The starting design was an antibody Fv modelled against acetolactate synthase from Thiotrichales. Every effect on binding described here, like every structure, came from computation rather than experiment.

Target: MQQKIYFISMTTENALSVLQRISSIFSRHRINIEQMNVFETANKGVSHFSLVLHSNDEKIQKVVRQLAKVIEVIDIQISNSMPITTEEATNKESLKVA

Starting design: VH: EVQLVESGGGLVQPGGSLRLSCAASGFKLRLRDMNWVRQAPGKGLEWVGQIGGTTKGSTTHYAESVKGRFTISRDDSKNSLYLQMNSLKTEDTAVYYCARLSYLASDEAYWGQGTTVTVSS VL: DIVMTQTPLSLSVTPGQPASISCKSSQSLLLPFGFTALNWVLQKPGQSPQRLIYEASFRDSGVPDRFSGSGSGTDFTLKISRVEAEDVGVYYCMQSRELFTFGQGTKLEIK

Residues are numbered sequentially along each chain. Light-chain F33 and F35 lay against target I78 and L95, while heavy-chain L104 touched L95 and paired its backbone with that of V97. Salt bridges joined light-chain E55 to target R65, heavy-chain K28 to target E13, and heavy-chain D33 to target K96.

## Step 1

Heavy-chain K56R+L104Y with light-chain F33Y+F35S gave a large predicted loss against the start, which remained the current lead. R56 gained a salt bridge to target D75, but Y104 lost the backbone hydrogen bond to V97, and S35 gave up the ring's packing against V64, I78 and L95. Lost nonpolar contact was a plausible cause, although no edit was isolated.

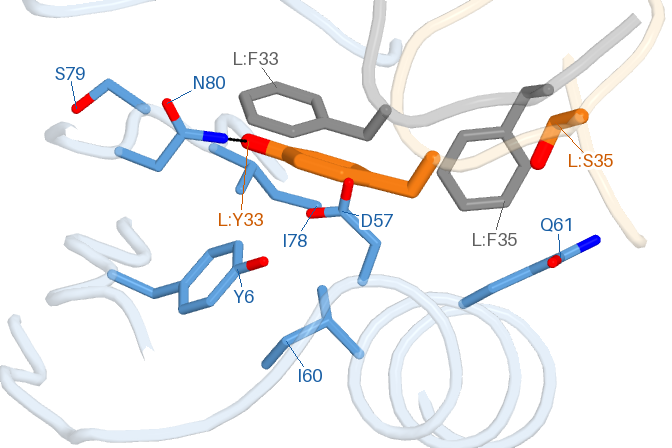
Light-chain F33Y+F35S near target Y6, Q61 and I78, with old side chains gray, new ones orange and target residues blue. These views use one predicted model apiece and draw its polar contacts as dashes; a bond that most other predictions lack is treated as absent in the text.

## Step 2

Heavy-chain D33W+L104Q with light-chain F33L+F35I ranked far worse and was dropped. The edits replaced an acid paired with target K96 and hydrophobic residues around target L95. The variant could not be placed reliably, so its new contacts were unknown.

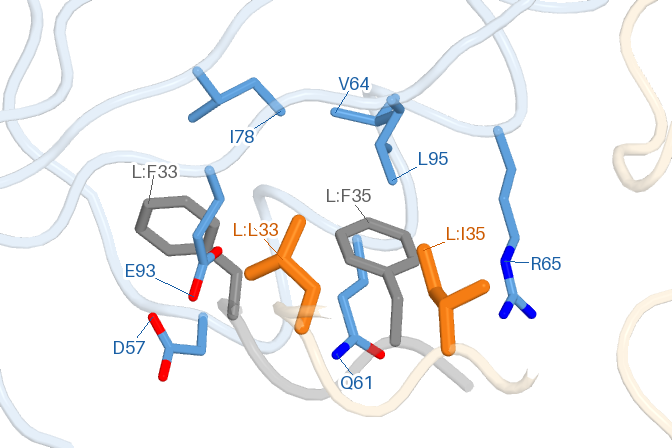
Light-chain F33L+F35I with target Q61, V64, I78 and L95.

## Step 3

With heavy-chain L104D and light-chain G34F, predicted affinity was far lower, and the start was retained. F34 reached target D57, but D104 left L95 and only grazed V97, while several heavy-chain contacts with target K96 disappeared. A short, charged side chain probably suited this nonpolar patch poorly.

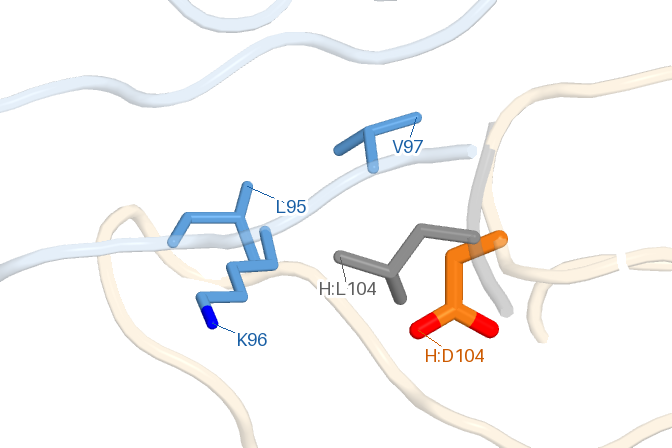
Heavy-chain L104D beside target L95, K96 and V97.

## Step 4

Heavy-chain L31Y+T55S+Y103R with light-chain F58Q produced a predicted gain and became the current lead. S55 hydrogen-bonded to target D75, where threonine had made only glancing contacts elsewhere. Y31 kept target E13 and I74 but lost V46, R103 lost the tyrosine's packing against K96, and Q58 stayed against R65. Light-chain F33 also reached target E93 and S94. The new contacts may have outweighed the losses, but no single edit could be credited.

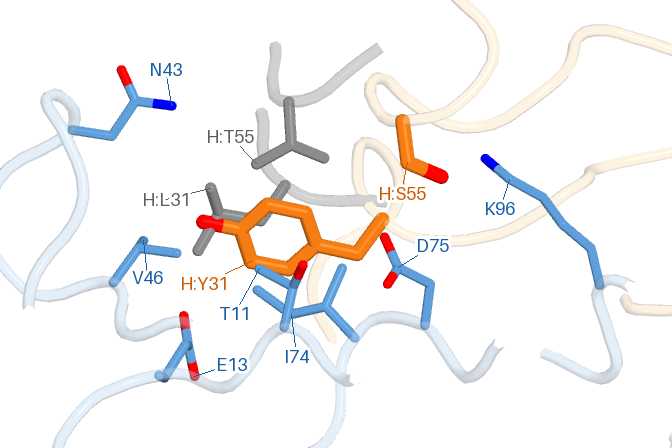
Heavy-chain L31Y+T55S near target E13, I74 and D75.

## Step 5

Heavy-chain S55T+D107F was computed to be favorable and was carried forward. The restored threonine kept the hydrogen bond to target D75. Whereas D107 had scarcely reached target A68, F107 lay against A68, I76, V97 and A98. Covering this nonpolar surface with a ring seemed the likelier source of the gain, though the edits came together.

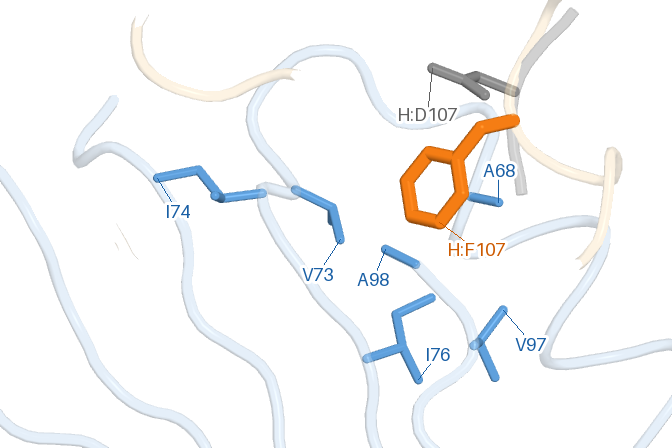
Heavy-chain D107F among target A68, I76, V97 and A98.

## Step 6

The predicted effect of heavy-chain R103D with light-chain L31I was negative, so neither was kept. In the current lead, R103 hydrogen-bonded to the backbone of target K96. Aspartate, which is shorter and lacks arginine's donor groups, lost that bond, perhaps explaining the decline. I31 preserved the contact with target L95.

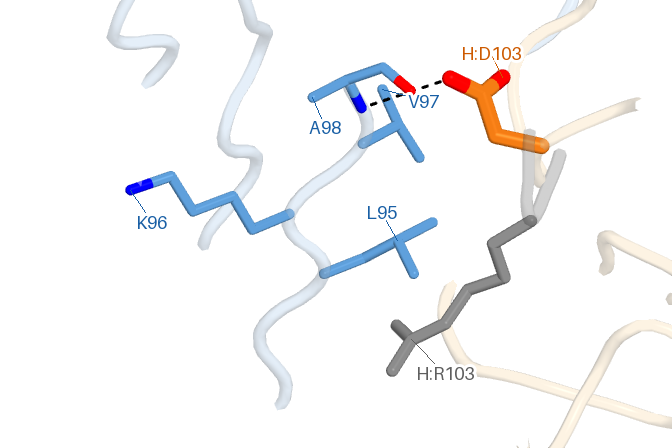
Heavy-chain R103D near target K96, V97 and A98.

## Step 7

Heavy-chain D33S left predicted affinity essentially unchanged and was not adopted. The salt bridge to target K96 had already gone in step 4, and the aspartate now only brushed A98. Serine made no stable contact, but there was apparently little left to lose.

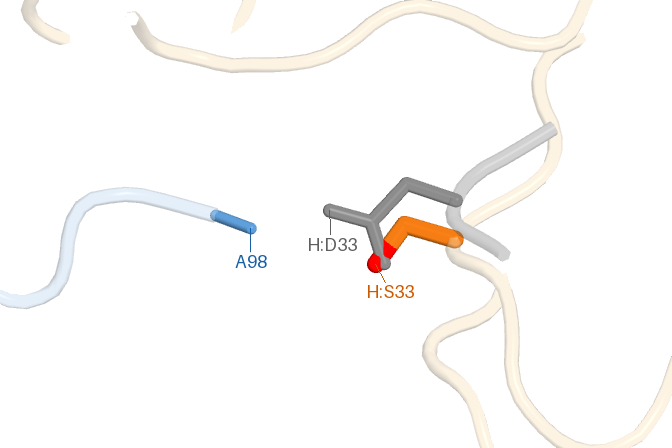
Heavy-chain D33S with target A98.

## Step 8

A large predicted loss followed heavy-chain S106R with light-chain Q58S, and the current lead stood. Both original residues had rested against target R65, and both replacements gave up that packing. R106 instead bonded to the backbone of target V73, while heavy-chain F107 lost I76 and V97. The long arginine may have displaced the neighboring ring.

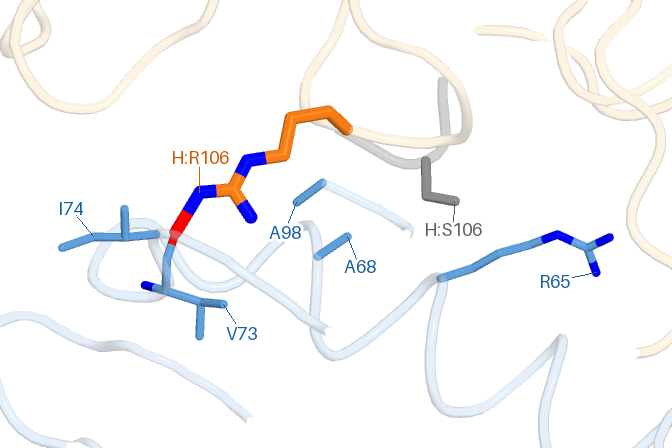
Heavy-chain S106R near target R65, A68 and V73.

## Step 9

Heavy-chain T55S+L104V+S106A+F107D ranked worse and was set aside. S55 bonded to target K96 instead of D75, V104 kept its packing but lost the backbone bond to V97, and A106 remained against R65. D107 surrendered the ring's nonpolar contacts, consistent with the interpretation of step 5.

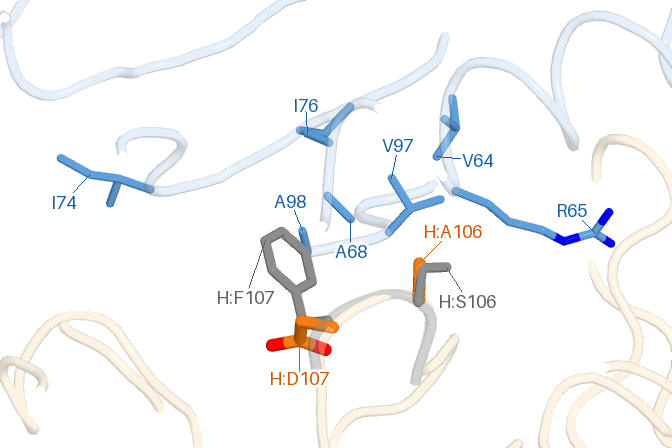
Heavy-chain S106A+F107D near target R65, A68, I76 and V97.

## Step 10

Light-chain F33L alone was computed to be strongly unfavorable, so phenylalanine stayed. Leucine still touched target I78, N80 and E93 and added a backbone hydrogen bond, but it lost Y6, S79, S94 and L95. Light-chain F35 also parted from target I78. The broad, flat ring appeared to span a surface that leucine could not, despite similar hydrophobicity.

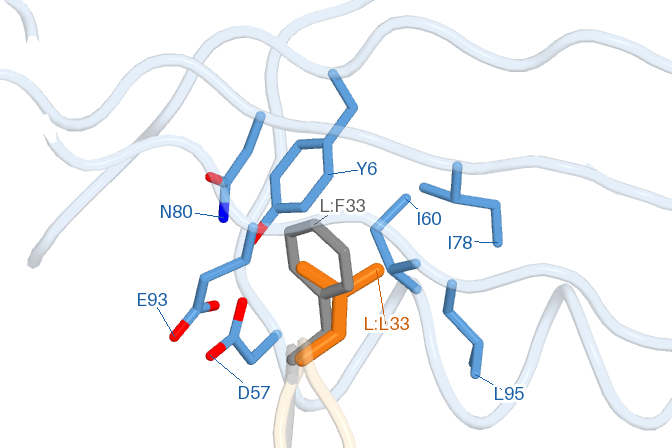
Light-chain F33L among target Y6, I78, N80 and L95.

## Step 11

Predicted affinity was far lower for heavy-chain G26I with light-chain P32K+F35Y+Q58D, which was discarded. Position 26 remained marginal, K32 bonded to the backbone of target E93 but lost L95, and Y35 lost V64. D58 formed a salt bridge with target R65 as light-chain E55 lost its own, and light-chain F33 left target E93 and S94. The new charge pair may merely have replaced an existing one while packing deteriorated.

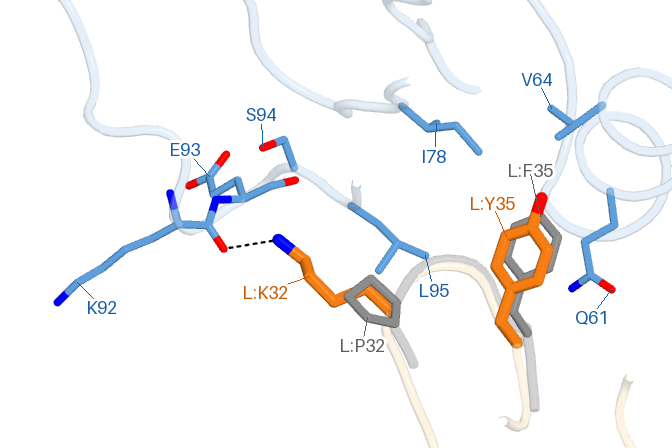
Light-chain P32K+F35Y near target V64, I78, E93 and L95.

## Step 12

Heavy-chain K56I+L104V had a roughly neutral predicted effect and was not carried forward. I56 traded a hydrogen bond to the backbone of target A98 for packing against K96. V104 lost the backbone bond to target V97 but still touched L95 and V97, suggesting that a smaller aliphatic residue could serve here.

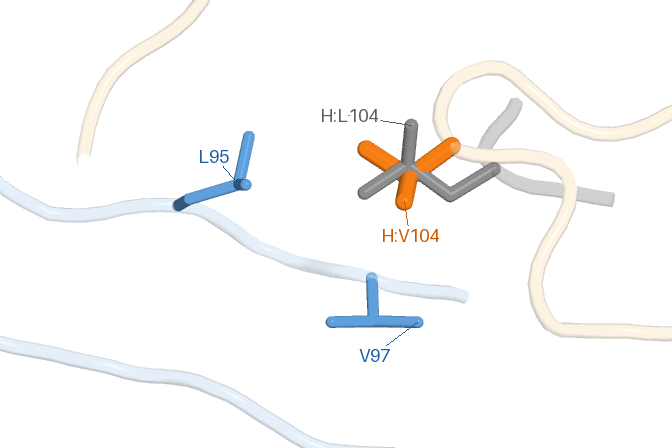
Heavy-chain L104V beside target L95 and V97.

## Step 13

Heavy-chain L104E with light-chain F35T+E55K+Q58Y ranked far worse, leaving the current lead in place. No dependable binding geometry emerged, so new contacts could not explain the result. Removing hydrophobic partners of target L95 and reversing the charge opposite target R65 were both plausible liabilities.

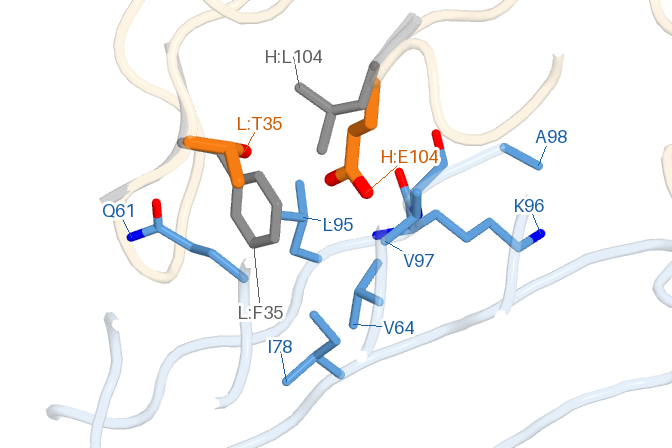
Light-chain F35T and heavy-chain L104E, laid onto the earlier design's pose, near target V64, I78, L95 and V97.

## Step 14

The heavy-chain reversion Y31L ranked about the same, and tyrosine was retained. Both side chains touched target E13 and I74, and leucine added V46. Either seemed adequate, which suggested that L31Y had contributed little in step 4.

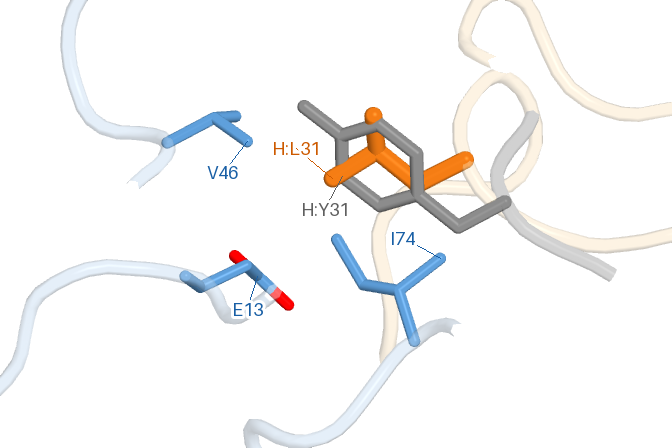
Heavy-chain Y31L with target E13, V46 and I74.

## Step 15

With heavy-chain S106G, predicted affinity was higher, and the variant became the current lead. Glycine gave up serine's packing against target R65 and made no lasting contact, so its own contacts did not explain the gain. Elsewhere, heavy-chain A105 reached target V64, heavy-chain Y31 reached V46, and heavy-chain K56 formed a salt bridge with D75, although heavy-chain F107 lost V97. Glycine's backbone freedom may have let the loop settle more comfortably.

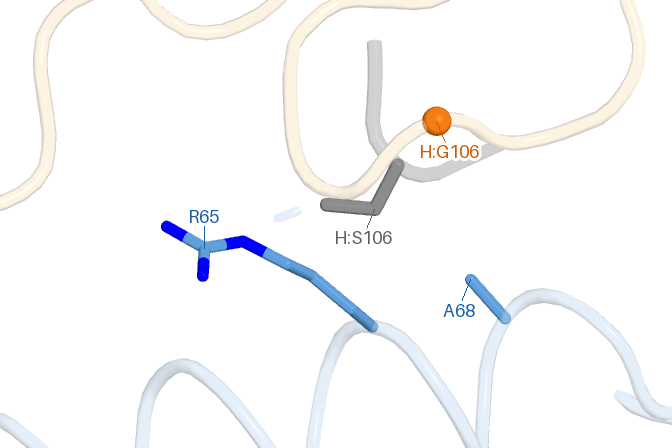
Heavy-chain S106G near target R65 and A68.

## The final design and the target's preferences

The step 15 variant was the best overall, with a confidently modelled interface and far higher predicted affinity than the start. It carried heavy-chain L31Y+Y103R+S106G+D107F and light-chain F58Q.

Final design: VH: EVQLVESGGGLVQPGGSLRLSCAASGFKLRYRDMNWVRQAPGKGLEWVGQIGGTTKGSTTHYAESVKGRFTISRDDSKNSLYLQMNSLKTEDTAVYYCARLSRLAGFEAYWGQGTTVTVSS VL: DIVMTQTPLSLSVTPGQPASISCKSSQSLLLPFGFTALNWVLQKPGQSPQRLIYEASQRDSGVPDRFSGSGSGTDFTLKISRVEAEDVGVYYCMQSRELFTFGQGTKLEIK

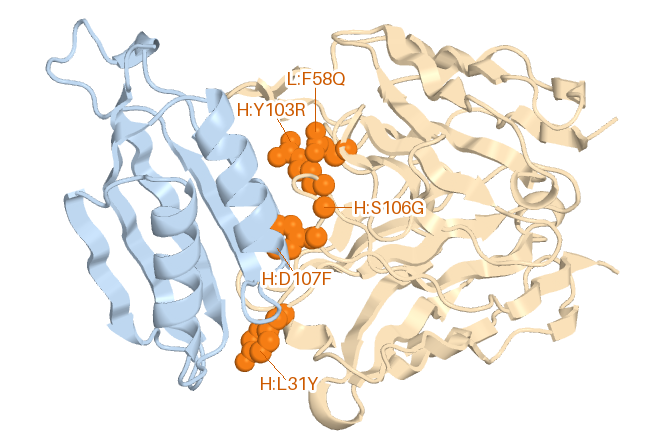
The whole final complex, with the target pale blue, the binder pale orange and side chains that differ from the start as orange spheres.

The predictions favored broad nonpolar coverage. The clearest case was phenylalanine at light-chain 33, spanning target Y6, I78 and L95. Combined edits also supported phenylalanine at light-chain 35 against target V64 and I78, phenylalanine at heavy-chain 107 against target A68 and I76, and leucine or valine at heavy-chain 104 against target L95 and V97. Glycine was preferred at heavy-chain 106.

Around this core, the best model paired light-chain E55 with target R65, heavy-chain K28 with target E13, heavy-chain T55 and K56 with target D75, and heavy-chain R103 with the backbone of target K96. Heavy-chain 31 tolerated leucine and heavy-chain 33 tolerated serine.

The predictions argued most directly against leucine at light-chain 33. Less certainly, because the edits came in groups, they disfavored replacing light-chain F35 or E55, polar or aromatic residues at heavy-chain 104, arginine at heavy-chain 106, and aspartate at heavy-chain 103 or 107.